# A nanobody against a Planctomycetia polyhydroxyalkanoic acid system protein

The starting nanobody lay across the β-strands of its target, a polyhydroxyalkanoic acid system protein from Planctomycetia, or possibly one domain of it. All structures and binding outcomes here were computed, not measured.

Target: MPGFLTAVDHSLGQAEAQARVSTFLDQVQKQYQDMVSSWSGEWEENELNFELIAMNMKVTGVLEVTEDAVLVGGKIPFAMMMFKGRMENTMREELRKLLA

Starting nanobody: QVQLVESGGGLVQTGDSLRLSCAASGRTSGITVMGWFRQAPGKERELVAAIDVEDGTTYYADFAKGRFTISRDNAKNMLYLRMSSLKPEDTAVYYCAALAYEYDGDSRRYHFYWGQGTQVTVSS

Predicted starting complex, target first:
Amino acid sequence: MPGFLTAVDHSLGQAEAQARVSTFLDQVQKQYQDMVSSWSGEWEENELNFELIAMNMKVTGVLEVTEDAVLVGGKIPFAMMMFKGRMENTMREELRKLLA
Amino acid sequence: QVQLVESGGGLVQTGDSLRLSCAASGRTSGITVMGWFRQAPGKERELVAAIDVEDGTTYYADFAKGRFTISRDNAKNMLYLRMSSLKPEDTAVYYCAALAYEYDGDSRRYHFYWGQGTQVTVSS
């Protein structure tokens, strides 16, 4: 399964950034339930380990919130390789809006 | 735990080449993705290149395509970034990063690891 890494900087500090990310993820599950078959995530301190299943494809990874960035990395199926760039760009843009 | 140590940075001139190295040590068997990020003063951190440790698939940022090559020596747990045709805009601290999938008690979790960074300065 191909790997990916991305990062988005912020100036919110860890506590505020993590709160925004948590709130967004709660709302995203509700808002996009037609596109997402299942997702789960578990925070351990500032790291969210997640699994997302959409369109019968599994993406797994971690989101880490630091004092000045949100970092996302994980694995995607080979079948999603053509969407990898779009997925990363979309994720980055959503995080930029959220963390602005 | 994984420790990452970058080396190979320095002062070079426009048009020069430079190879960065990242030595991984500790519990490295869980490492599944490695990459290089960079950050210039006052700018956002940006991915330069990444490599999947298991299947060898590589990714490059647009500014790096055709100029930079990421590679890995599995036997030595070394990650490399060969940079050519360097420009003043490539001036930054370059960070090695790793994603490891490790046992945490009875379950496995992903963890991020970061190096301390190595300075690359490209003069006119």

Residues are numbered sequentially along each chain, not by an antibody scheme. CDR3 covered the target strands bearing N49, V62 and G73, while CDR1 and CDR2 met the target's N-terminus and K75. Framework residues reached target L5 to D9. Each candidate was made from and compared with the reference, the best design up to that point.

## CDR3 and CDR2 on the strands

The first candidate carried Y110→R. The CDR3 tyrosine had packed against target T60, G61, V62 and K75, hydrogen-bonding to T60 and, through its backbone, to N49. Predicted affinity fell sharply. No reliable pose emerged, perhaps because arginine replaced a flat ring with a positive charge beside target K75.

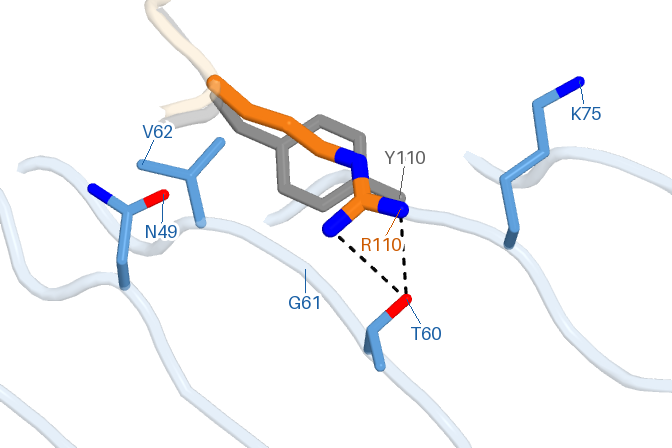
Y110→R near target N49, T60, V62 and K75, with the old side chain gray, the new one orange and target residues blue. Here and below, any dashes link polar atoms that lie close in one sampled model; the text counts only contacts that most of the models share.

D52→S came with R109→F. In CDR2, D52 had touched target P2, hydrogen-bonded to the G3 backbone and formed a salt bridge with K75; in CDR3, R109 had paired with target E42 and E44. This candidate ranked far lower and could not be placed confidently. Losing charge pairs at both sites was a plausible cause.

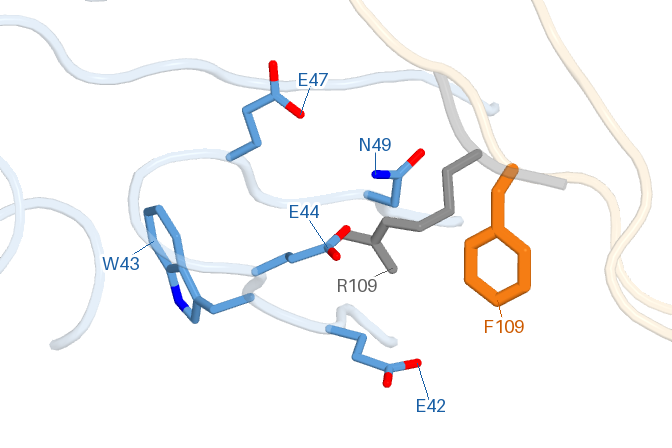
R109→F beside target E42, E44 and N49.

D52→N removed that same negative charge, alongside F112→L in CDR3, where the ring had rested on target L5, V62, E64 and L71 to G73. The pair was predicted to be strongly deleterious. The pose was uncertain, and either the lost salt bridge or the smaller side chain could have been responsible.

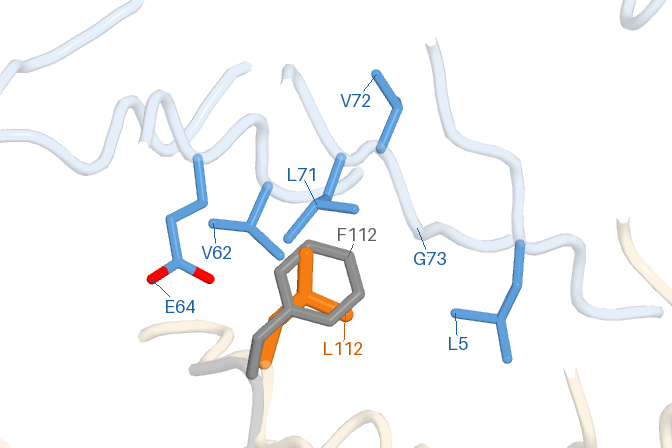
F112→L among target L5, V62, E64 and L71 to G73.

## CDR2 and the aromatic residues of CDR3

A50→V and T57→Y enlarged CDR2 residues that had only grazed target L5 and M81, respectively. Predicted affinity rose, and this became the reference. V50 now packed against target L5, and Y57 against target P2 and M81. Better filling of nonpolar space probably helped, though neither mutation could be credited separately.

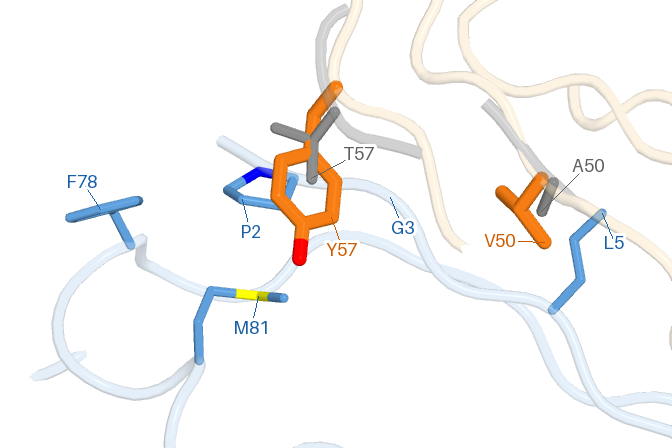
T57→Y and A50→V with target P2, L5 and M81.

Y57→P removed the ring over target P2 and M81, while F112→D replaced the one against target V62 and L71. The candidate was predicted to bind much worse, and its placement was unreliable. Proline may have distorted CDR2, and aspartate would have put a charge on a largely nonpolar patch near target E64.

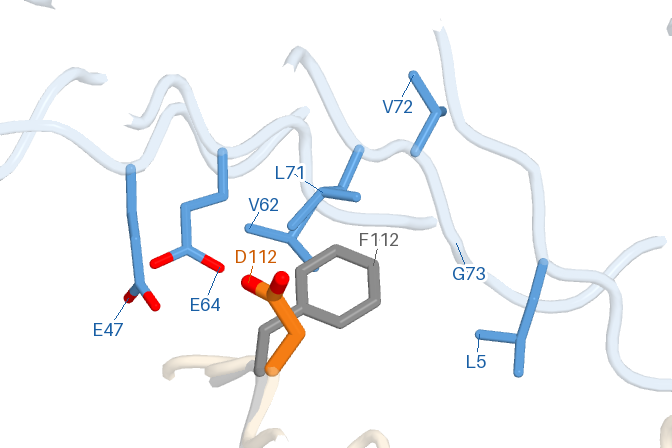
F112→D, laid onto the earlier design's pose, near target V62, E64 and L71.

In CDR1, T32→Q changed a residue that had packed against and hydrogen-bonded to target K75. It was paired with Y110→D, at the tyrosine covering target T60 to V62. The candidate ranked lower. Q32 scarcely reached the lysine, and D110 kept its contacts with target N49 and V62 but lost T60 and G61. Either loss could have mattered.

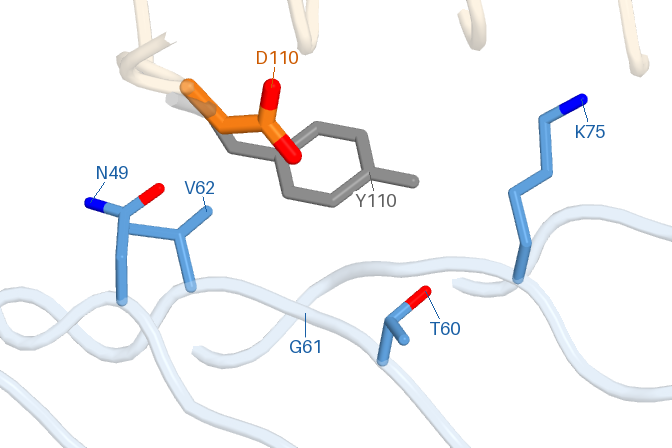
Y110→D facing target N49 and T60 to V62.

Y57→R and Y110→W replaced the tyrosines on target P2 and M81 and on target T60 to V62. Predicted affinity fell. R57 traded target P2 for F78, while W110 kept the tyrosine's contacts and added target K75. Binder T32 lost its hold on that lysine, so the larger ring may have disturbed the arrangement there.

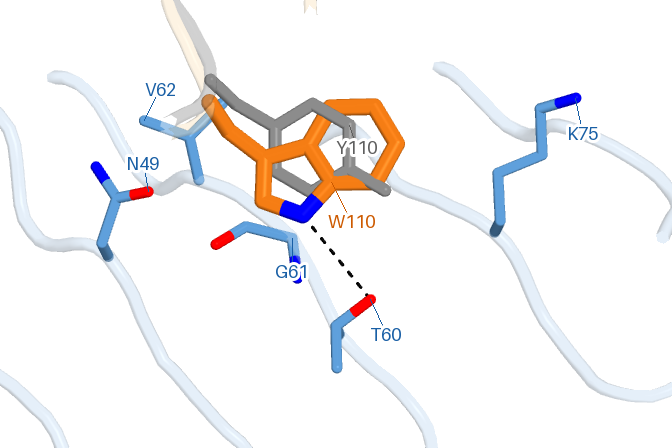
Y110→W with target N49, T60 to V62 and K75.

## The glycine patch and its neighbors

Y57→P, again removing the ring at target P2 and M81, was combined with L99→Y. This CDR3 leucine had lain over target G73 and G74. The mutations were predicted to be highly deleterious, and no dependable pose resulted. Tyrosine might have crowded the shallow glycine patch, but the proline could equally have been at fault.

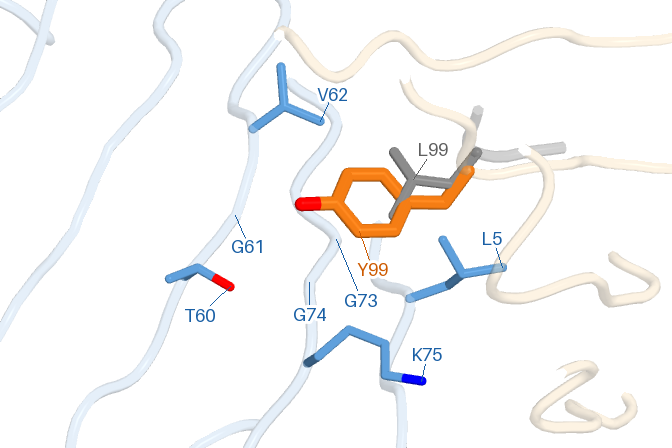
L99→Y over target V62, G73, G74 and K75.

L99→F and F112→I altered the residues on target G73 and G74 and on adjacent V62 and L71. The candidate ranked far below the reference. Without a trustworthy pose, poor fit of the added ring or the β-branched isoleucine remained a guess.

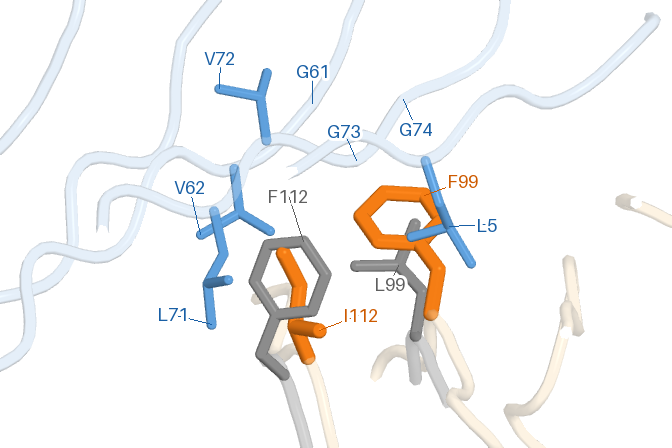
F112→I and L99→F along target V62 and L71 to G74.

V50→L lengthened the side chain on target L5, and D52→Y replaced the partner of target G3 and K75. Predicted affinity dropped steeply, with no convincing pose. Extra bulk and the missing salt bridge were both possible reasons.

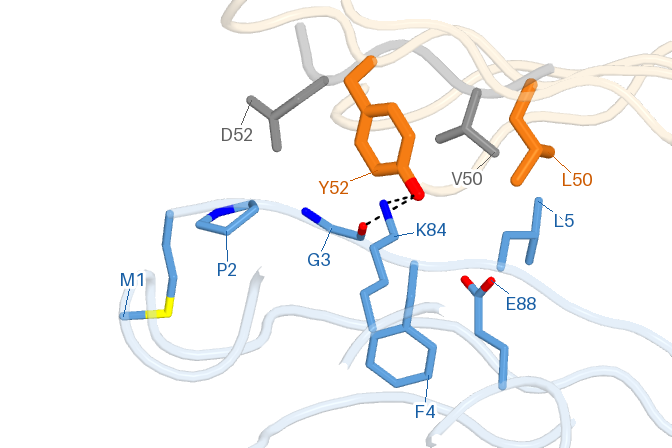
D52→Y and V50→L beside target M1 to L5.

D55→T changed a CDR2 residue that had brushed target M1 and P2, together with L99→M over target G73 and G74. The pair was predicted to be neutral and was not kept. T55 remained peripheral, M99 also reached target V62, and binder Y59 gained contacts with target F4, L5 and K84. The contacts did not explain why no benefit followed.

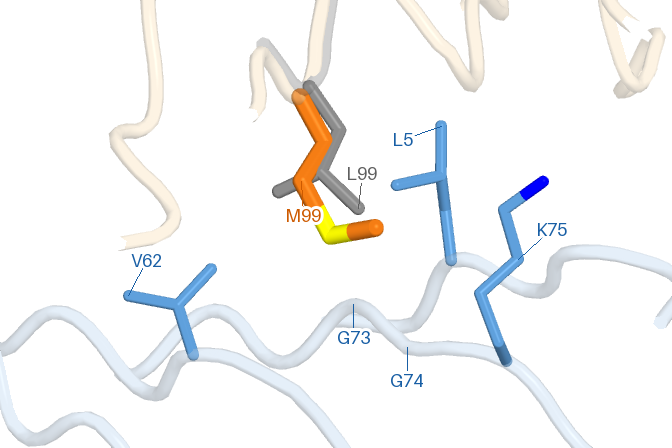
L99→M near target V62, G73 and G74.

## CDR3 positions 109 to 112

F112→L was then tested alone. The phenylalanine had touched target L5, V62, E64 and L71 to G73, with a backbone hydrogen bond to E47. This candidate was predicted to bind better and became the reference. L112 retained only target V62, L71 and V72, suggesting that a snug fit mattered more than broad coverage. The result also cast suspicion on D52→N in the earlier pairing, although the reference had since changed.

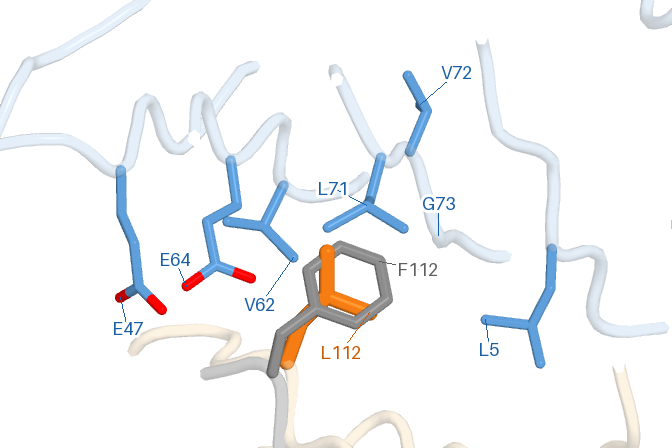
F112→L with target L5, V62, L71 and V72.

R109→Y replaced the partner of target E42 and E44, and Y110→N the ring on target T60 to V62. The candidate ranked much lower. Y109 touched only target N49, N110 lost target T60 and G61, and binder T32 no longer hydrogen-bonded to target K75. The combined loss of charge pairing and packing probably accounted for the drop.

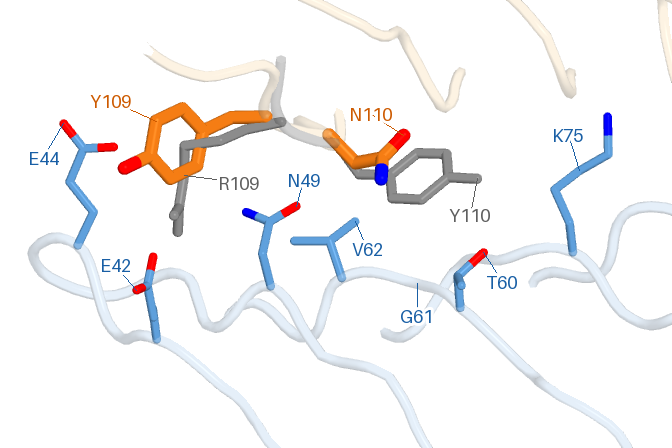
Y110→N and R109→Y near target E42, E44, N49 and T60 to V62.

## CDR1, CDR2 and the edges of the site

V50→A shortened the residue on target L5, while Y57→R replaced the ring on target P2 and M81. Predicted affinity was essentially unchanged, and the reference stayed. A50 had no stable contact, R57 packed against target F78 and M81, and binder Y110 regained target K75. Valine therefore seemed dispensable here, and arginine's long chain may have substituted for the ring.

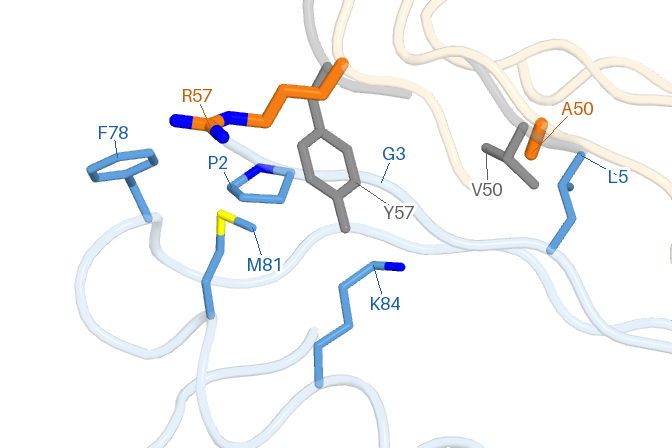
Y57→R and V50→A with target P2, L5, F78 and M81.

L99→G stripped the side chain from target G73 and G74, and D104→G removed a CDR3 charge that had sat near the like-charged target E44. The candidate was predicted to bind far worse and had no well-defined pose. Any relief of repulsion was presumably outweighed by lost packing or a floppier loop.

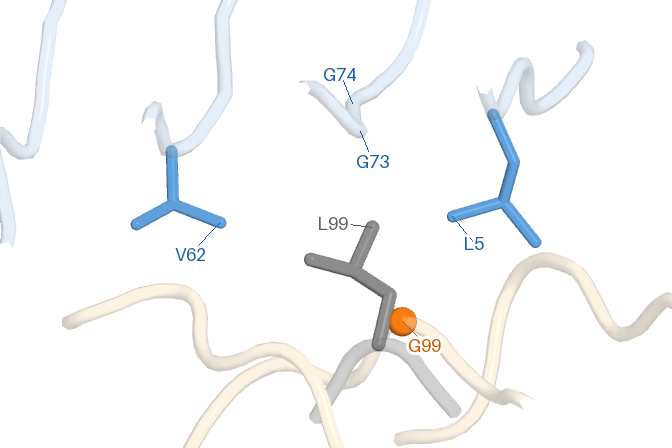
L99→G over target V62, G73 and G74.

T32→S trimmed the residue that packed against and hydrogen-bonded to target K75, while Y59→D changed a CDR2 tyrosine that had barely reached target K84. The pair was predicted to be beneficial and was carried forward. S32 kept the hydrogen bond, and D59 formed a salt bridge with target K84 despite lying near target E88. That bridge was a likely contributor, though its effect was not isolated.

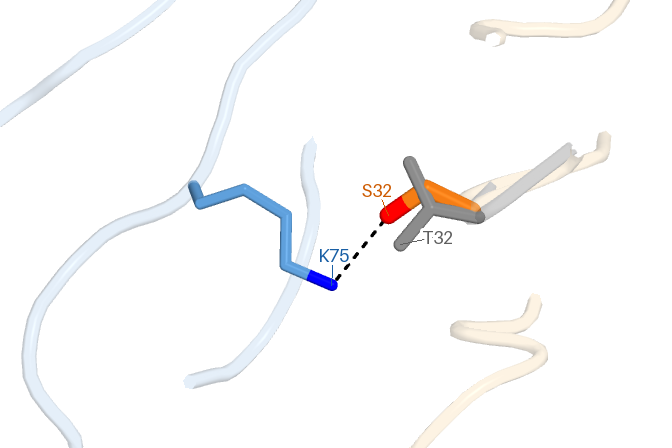
T32→S beside target K75.

G35→Y added a ring in CDR1 where glycine had just skimmed target L5, and L99→F added another over target G73 and G74. Predicted affinity fell. Y35 engaged target F4 and L5, and F99 spread onto target G61, V62 and K75. However, binder V33 lost target L5 and binder F37 lost target T6 and A7, suggesting that the bulk displaced existing packing.

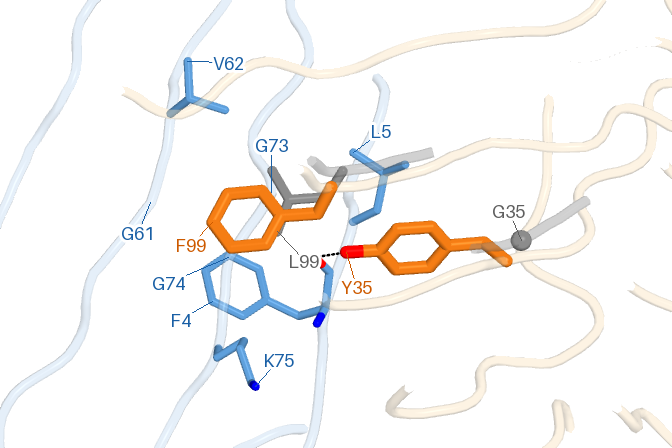
L99→F and G35→Y against target F4, L5, V62 and G73 to K75.

## The interface as a whole

The best design carried T32→S, A50→V, T57→Y, Y59→D and F112→L. It ranked far higher than the start and had a confidently predicted interface.

Best design: QVQLVESGGGLVQTGDSLRLSCAASGRTSGISVMGWFRQAPGKERELVAVIDVEDGYTDYADFAKGRFTISRDNAKNMLYLRMSSLKPEDTAVYYCAALAYEYDGDSRRYHLYWGQGTQVTVSS

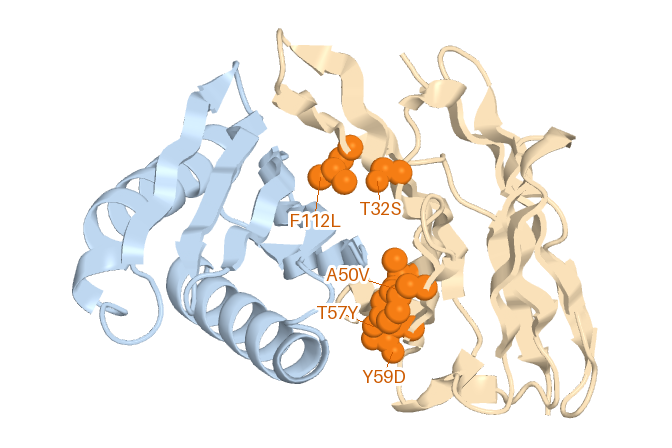
The final complex, with the target pale blue, the nanobody pale orange and side chains that differ from the start as orange spheres.

The predictions favored moderately sized nonpolar residues on the target's strands: leucine at binder 112 against target V62 and L71, and leucine or methionine at binder 99 over target G73 and G74. Tyrosine was preferred at binder 110, covering target T60 to V62. Binder 57 accommodated tyrosine or arginine against target M81, and binder 50 valine or alanine. Binder V33 and F37, never varied, covered target L5.

Around this packing, the favored design matched the target's charges. Binder D52, E54 and the hydroxyl of S32 met target K75, binder D59 met target K84, and binder R109 met target E42 and E44. Candidates fared poorly when they replaced binder D52, R109 or Y110, put an aromatic or glycine at 99, aspartate or isoleucine at 112, or proline at 57. Apart from Y110→R, those mutations came in pairs, so they are cautions rather than individually established effects.